# An antibody Fv against an XRE family transcriptional regulator

The site on this bacterial XRE family transcriptional regulator posed a mixed chemical problem. Its helices presented acidic side chains beside small nonpolar patches, while its loops exposed backbone groups that need hydrogen-bond partners once water is displaced.

Target sequence: MPSKLIPAVAETVKSLRKSSGLTQEELAAAAELDRTYISGIERGVRNVSLSSIEKLSNALSMTLPDFFDELRNVLIQRDAD

Starting Fv: VH: EVQLVQSGAEVKKPGASVKVSCKASGYTENQGQVYWVRQAPGQGLEWIGEINILISKTNFNEKFKSRATLTVDTSTSTAYLELSSLRSEDTAVYYCARDLFMSYWGQGTLVTVSS VL: DIQMTQSPSSLSASVGDRVTITCKASQNIDRWLAWFQQKPGKAPKGLIRSANILQSGVPSRFSGSGSGTDFTLTISSLQPEDFATYYCQQKNEIPMTFGQGTKVEIK

Computed backbone of the complex, before any changes:
Amino acid sequence: MPSKLIPAVAETVKSLRKSSGLTQEELAAAAELDRTYISGIERGVRNVSLSSIEKLSNALSMTLPDFFDELRNVLIQRDAD
Amino acid sequence: EVQLVQSGAEVKKPGASVKVSCKASGYTENQGQVYWVRQAPGQGLEWIGEINILISKTNFNEKFKSRATLTVDTSTSTAYLELSSLRSEDTAVYYCARDLFMSYWGQGTLVTVSS
Amino acid sequence: DIQMTQSPSSLSASVGDRVTITCKASQNIDRWLAWFQQKPGKAPKGLIRSANILQSGVPSRFSGSGSGTDFTLTISSLQPEDFATYYCQQKNEIPMTFGQGTKVEIK
Repeated sequence: MPSKLIPAVAETVKSLRKSSGLTQEELAAAAELDRTYISGIERGVRNVSLSSIEKLSNALSMTLPDFFDELRNVLIQRDAD
Repeated sequence: EVQLVQSGAEVKKPGASVKVSCKASGYTENQGQVYWVRQAPGQGLEWIGEINILISKTNFNEKFKSRATLTVDTSTSTAYLELSSLRSEDTAVYYCARDLFMSYWGQGTLVTVSS
Repeated sequence: DIQMTQSPSSLSASVGDRVTITCKASQNIDRWLAWFQQKPGKAPKGLIRSANILQSGVPSRFSGSGSGTDFTLTISSLQPEDFATYYCQQKNEIPMTFGQGTKVEIK
């Protein structure tokens, strides 16, 4: 069964990064992660760790509940397809 | 609680510069995006630009790009907007706002430009 | 630049009324639309982000809907503290742009 969560996280991270006006390199620098890790997340080919979600949320200037609210919206939207 | 306190009102002549400060308290160490917005008297809101505190990246409304400078001092948790070559149409209340969703706003700084 | 057009520019309403404000973008902004409330002499206050997510502490009588180019802010039962000016804002691309505002006045 293909994952629903991995592509939803990919879309969420990509959308929030763009809304922040950041490149993948800039988000990676702010989150202290590799750019290739960010790229892998956004392409839906990486199963992101919980600690990485926390680093990303901090770098995007969001609380964790705010990040998961955005992810919830993406999941709802994708289910409507 | 996150609070943003801006510097006091300014009166300037055309051609001068102004520097508005925005000090944050109660915010986490990864301080994120700072947005600058202005509002001329009786008018709506106009985005000036933004700075990412973590990596010092700026984005500007092209209208202001040649005259605006955004900086941060992370040791004091203070962001600055400097606007040069002031004109009478720059008379406005200048706001800072913080976090990705602009959830926290300063009280505003009135800048009056008059001869 | 993406132009944001609000309708109406102003309206008069009574406490308890259902109020609907619309915002139209000049091009597709997906769901990247926010709503702000501003009272005279005060800074704006965030109400809704991402078209339909209520900001923390915002009463449930506020709701947002829409995607693409057409967006709506609804106040289901207007309260005395809701008399203010409302602005939509797009965050899809720079420069971020605001609608011209909708003033909601007491009748």

All structures and outcomes here came from computational prediction, and none was measured in an assay. Binder residues carry H: or L: for the heavy or light chain, target residues have no prefix, and numbering is sequential along each chain. Each step was compared with the reference, the best design up to that point.

## The CDR3 loops and their neighbours

Step 1. Given H:N59F + H:F101W, the variant was expected to fall far short of the starting reference in binding. H:F101 in CDR-H3 had rested against M62, D66 and E70, while H:N59 in CDR-H2 had grazed G21. The variant could not be placed reliably. The larger indole may have crowded its site, but neither change was tested alone.

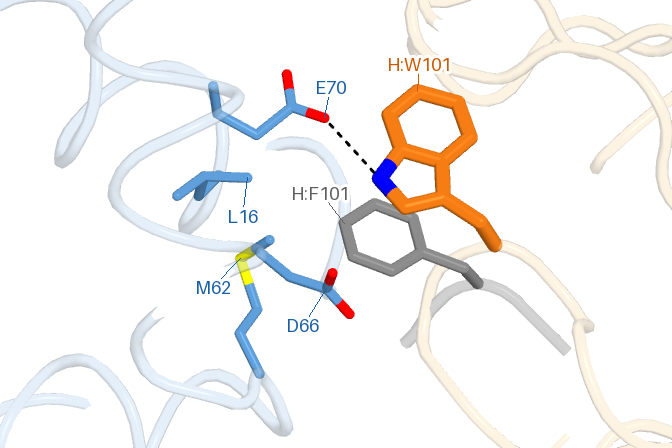
H:F101W, with the old side chain in gray, the new one in orange, and target residues L16, M62, D66 and E70 in blue. Each close-up shows one of several predicted models, with close polar atoms joined by dashes; a bond that most other predictions lack is treated as absent in the text.

Step 2. The L:I94R variant was predicted to bind more strongly. Isoleucine at this CDR-L3 position had made no lasting contact, whereas arginine hydrogen-bonded to the backbone of S19 and S20. Its long reach and donor groups plausibly suited the carbonyls exposed at this helix end. The variant became the reference.

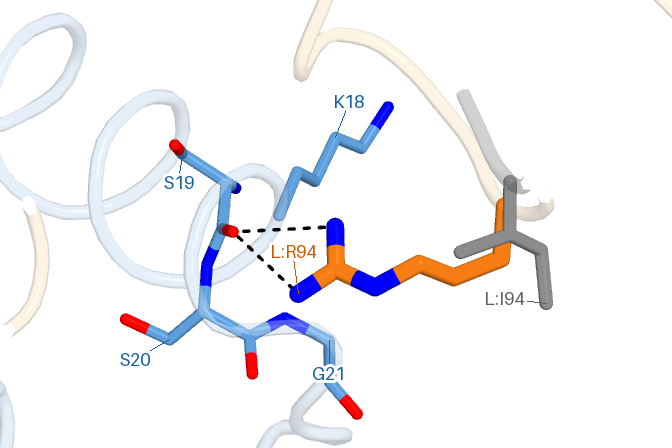
L:I94R beside K18, S19, S20 and G21.

## The CDR1 rim and CDR-H2

Step 3. For H:N30Q + L:D30S, predicted binding came out about level with the reference, which was kept. H:N30 had lain against M62, and L:D30 had sat near the like-charged E11. Neither replacement engaged the target, and the H:G32 bond to S61 and the L:W32 contact with S19 disappeared. Relief of repulsion may have offset these losses.

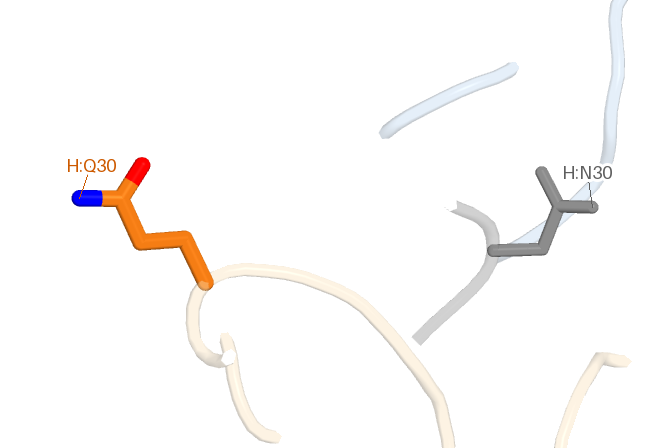
H:N30Q, with the old binder overlaid on the new pose and no target residue near enough to draw.

Step 4. Were the binder to take on H:E29V, the prediction was essentially no change in binding. This CDR-H1 glutamate had only brushed N58, and valine found no partner. H:N30 also lost its contact with M62, suggesting that this edge contributed little. The change was not kept.

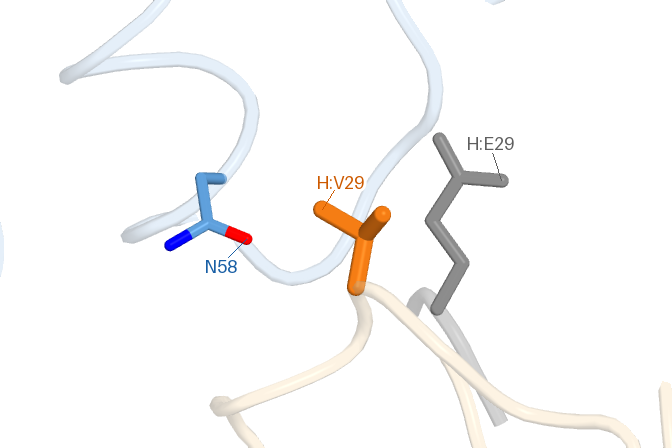
H:E29V near N58.

Step 5. If H:L54M + L:R31N went ahead, the reference was predicted to be outperformed by a wide margin. In CDR-L1, an arginine that skimmed several residues gave way to an asparagine hydrogen-bonded to E11. In CDR-H2, leucine's packing against A30 became methionine's light contact with N58, A59 and S61.

The pose shifted: H:Y35 bonded to the S19 backbone, H:I55 met L22, H:Q33 left S61 to lean on S20, and H:N30 left M62. The gain may have come from this reseating, and neither change could be credited alone. Both entered the reference.

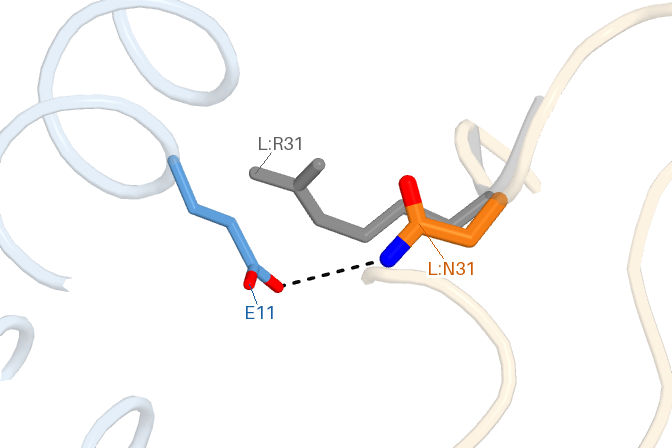
L:R31N beside E11, with the old binder overlaid on the new pose.

Step 6. Given H:N52H, the variant was expected to bind less well than the reference, and it was set aside. The CDR-H2 asparagine had only grazed S20 and L22; histidine pressed against L22 and bonded to the A59 backbone. H:Q33 regained its S61 bond and H:I55 moved from L22 to E26 and A29, but H:Q33 packing on S20 and the H:Y35 bond to S19 were lost. In this setting, accommodating the ring apparently cost more than it returned.

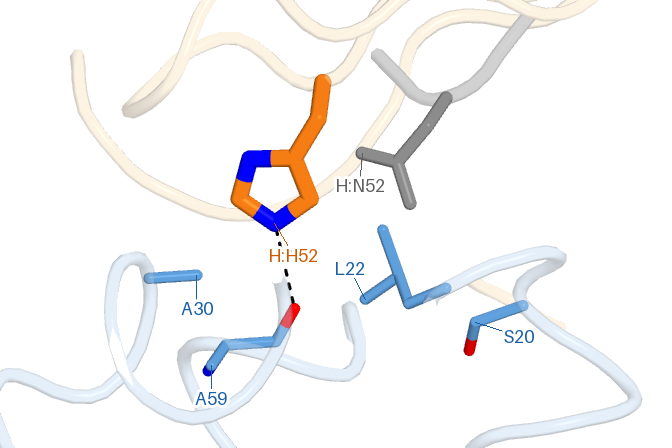
H:N52H among S20, L22, A30 and A59.

## Around the G21 and S61 loops

Step 7. The H:G32N + L:N92Y variant was predicted to bind less strongly, leaving the reference in place. H:N32 kept glycine's backbone bond to S61 and added a bond to the N58 backbone. In CDR-L3, however, tyrosine lost the hydrogen bonds that L:N92 had made with K18, and H:Y35 again released S19. Gains near S61 seemingly did not cover the losses near K18.

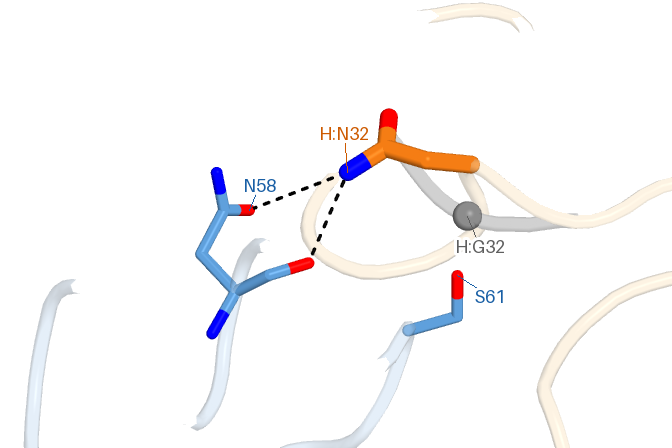
H:G32N beside N58 and S61, with the old binder overlaid on the new pose.

Step 8. For H:Y35T + L:R94Y, computed binding came out far below the reference, and both changes were dropped. H:Y35 had bonded to the backbone of S19, and L:R94 to that of K18 and S19. Threonine made no stable contact, and the new tyrosine merely brushed K18 and G21. Neighbouring bonds rearranged, but evidently did not replace these donors at the helix end.

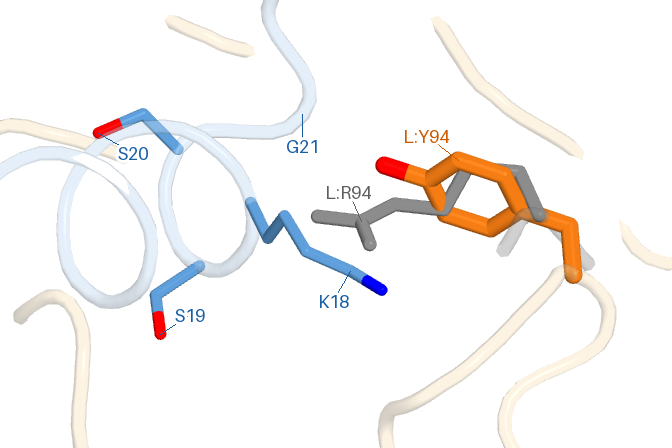
L:R94Y beside K18, S19, S20 and G21.

Step 9. Were the binder to take on H:G32T + H:K57R, the modelled result was a large loss of binding. Threonine lost glycine's backbone bond to S61. Arginine preserved lysine's salt bridge with E26 but not its bond to the G21 backbone. Since asparagine at H:32 had kept the S61 bond, threonine's branching may have strained the loop, although the pair left the cause open. The reference stood.

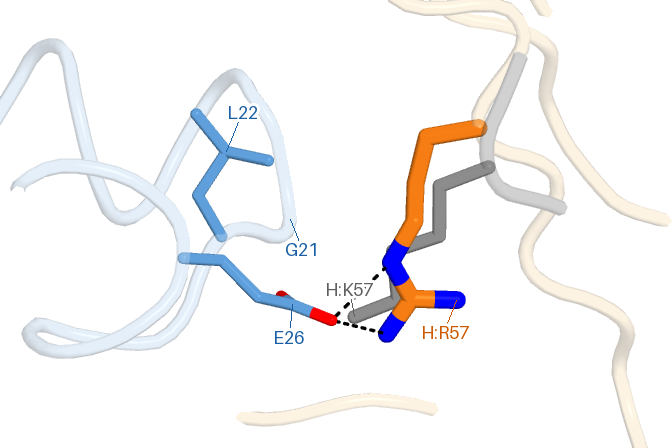
H:K57R beside G21, L22 and E26.

## CDR-H3 and the surrounding loops

Step 10. If H:N30D + H:E50A + H:F101E + L:N92S went ahead, the reference was expected to remain by far the better binder. H:F101 had packed against L16 and E70, and L:N92 had bonded to K18, while the other two residues made only faint contact. No dependable pose emerged. Placing a carboxylate near E70 was a plausible liability, though not one tested separately.

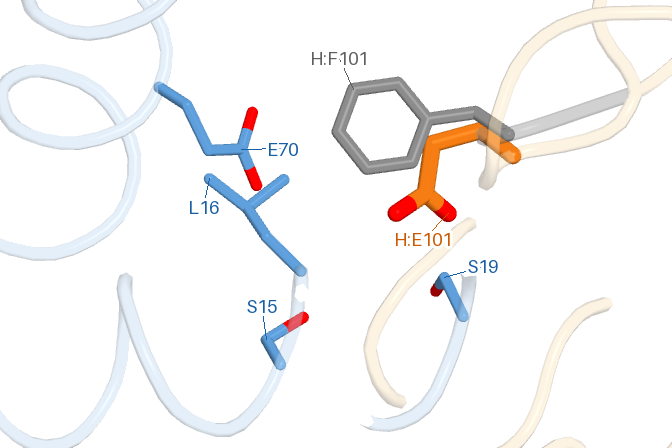
H:F101E near S15, L16, S19 and E70, with the variant overlaid on the earlier design's pose.

Step 11. Given H:N52K + H:L100Y, predicted binding fell far short of the reference, which was retained. H:L100 had nestled among L16, S19, S20 and M62. Tyrosine made hydrogen bonds with L16, S19 and S61, and lysine gained a bond to the S20 backbone. Yet the pose moved, detaching H:Q33 from S20 and breaking the H:Y35 bond to S19. The larger side chains may have pushed the binder out of a better fit.

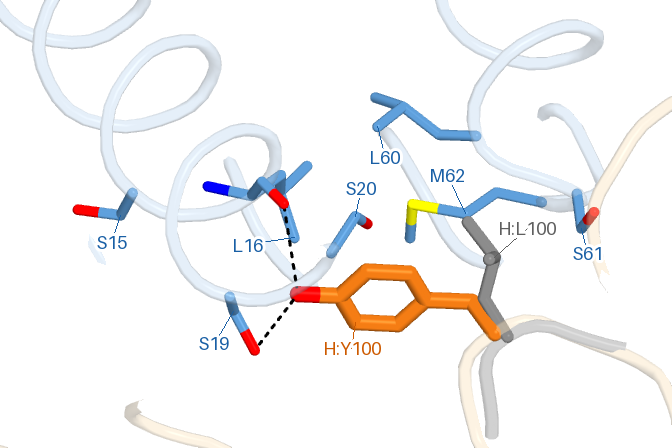
H:L100Y among L16, S19, S20, S61 and M62, with the old binder overlaid on the new pose.

Step 12. The H:Q31L + H:Q33L + H:N52H + L:W32N variant was expected to bind more strongly, and it became the reference. Position H:31 still only grazed S61, while H:L33 exchanged glutamine's S20 contacts for a backbone bond to S61. H:H52 bonded to the S20 backbone and lay against S20 and L22. L:N32 replaced tryptophan's packing along K14, S15 and K18 with a hydrogen bond to S15.

H:N52H had been unfavorable alone, so removing H:Q33 may have freed S20 for it, or the other changes may have outweighed its cost. The bonds from H:Y35 to S19 and H:K57 to G21 were lost, so neither appeared indispensable.

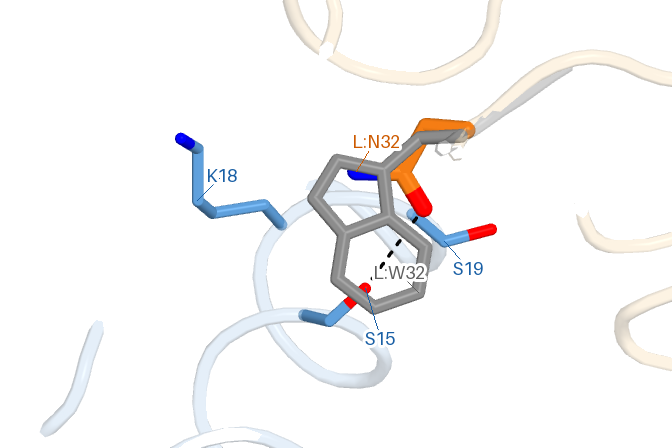
L:W32N beside S15, K18 and S19, with the old binder overlaid on the new pose.

## The acidic helix

Step 13. For H:E29T + H:N59L + L:N31E + L:I53P, predicted binding came out below the reference, and none was kept. Position H:29 lost only a slight touch on N58, but H:L59 gave up a bond to the G21 backbone and L:E31 one to S15. In CDR-L2, proline retained isoleucine's contact with N73 but not E70, and L:N52 lost its N73 bond. The scattered losses may have added up.

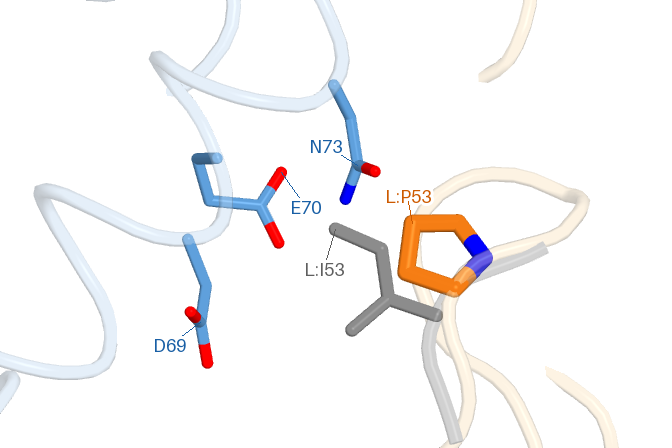
L:I53P beside D69, E70 and N73.

Step 14. Were the binder to take on H:E29Y + L:S50N, the expected result was weaker binding, so the reference stayed. Tyrosine traded a faint N58 contact for packing on T63, and asparagine bonded to E70 as serine had. These local contacts did not explain the decline. It may have reflected losses elsewhere, as L:D30 and L:N92 released K18 and L:R94 left G21.

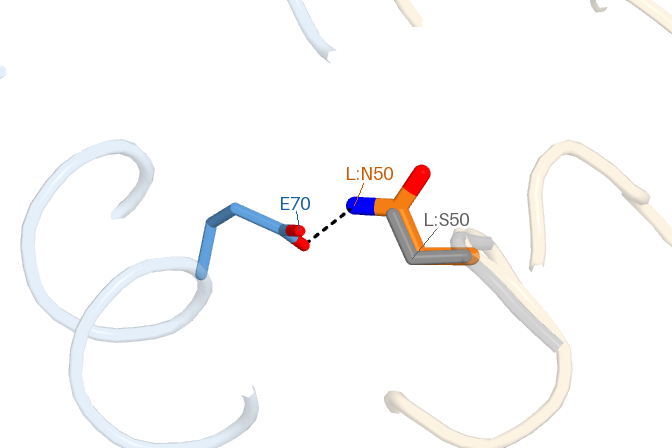
L:S50N beside E70.

Step 15. If H:F101H + L:N32S went ahead, the reference was predicted to be roughly matched as a binder. Histidine replaced phenylalanine's packing against L16, M62, D66 and E70 with a hydrogen bond to E70. Serine lost the S15 bond, while H:N30 gained one to the M62 backbone. The new polar contacts may have balanced the losses. Neither change was carried forward.

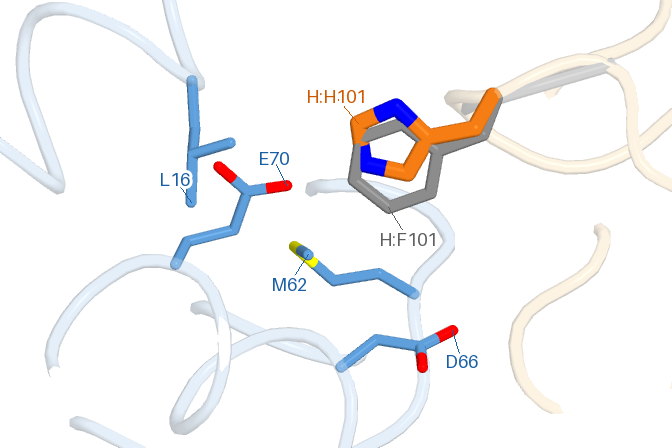
H:F101H among L16, M62, D66 and E70.

## The whole interface

The best design was that of step 12, carrying H:Q31L + H:Q33L + H:N52H + H:L54M + L:R31N + L:W32N + L:I94R. Its interface was confidently modelled, and its predicted binding was far better than at the start.

Final Fv: VH: EVQLVQSGAEVKKPGASVKVSCKASGYTENLGLVYWVRQAPGQGLEWIGEIHIMISKTNFNEKFKSRATLTVDTSTSTAYLELSSLRSEDTAVYYCARDLFMSYWGQGTLVTVSS VL: DIQMTQSPSSLSASVGDRVTITCKASQNIDNNLAWFQQKPGKAPKGLIRSANILQSGVPSRFSGSGSGTDFTLTISSLQPEDFATYYCQQKNERPMTFGQGTKVEIK

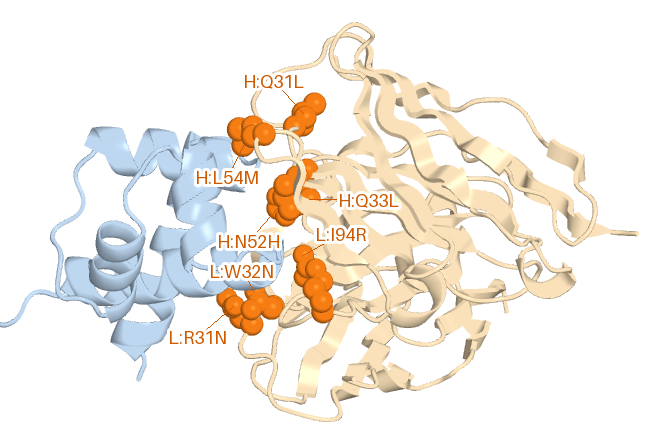
The final complex, with the target in pale blue, the binder in pale orange and side chains that differ from the start as orange spheres.

The predictions favored hydrogen-bond donors facing the backbone from S19 to G21. Arginine at L:94 was the only gain isolated by a single change, and H:H52 and H:N59 joined it there, with the histidine favored only alongside other changes. Short polar residues served the adjoining helix: L:N31 and L:N32 at S15, and L:D30 and L:N92 at K18.

At the centre, the favored design kept leucine at H:100, backbone bonds to S61 and a modest ring at H:101, where histidine was also tolerated in a paired change. It met the acidic patches with positive charge, H:K57 at E26 and framework L:R49 at D66, D69 and E70, flanked by nonpolar H:I55 and L:I53.

On the evidence of combined changes, the predictions disfavored greater bulk at H:100 or H:101, an acid at H:101, replacement of H:G32, and loss of the K18 partners or L:R94. Extra hydrogen bonds did not by themselves improve predicted binding, which seemed to depend on how the neighbouring residues settled around them.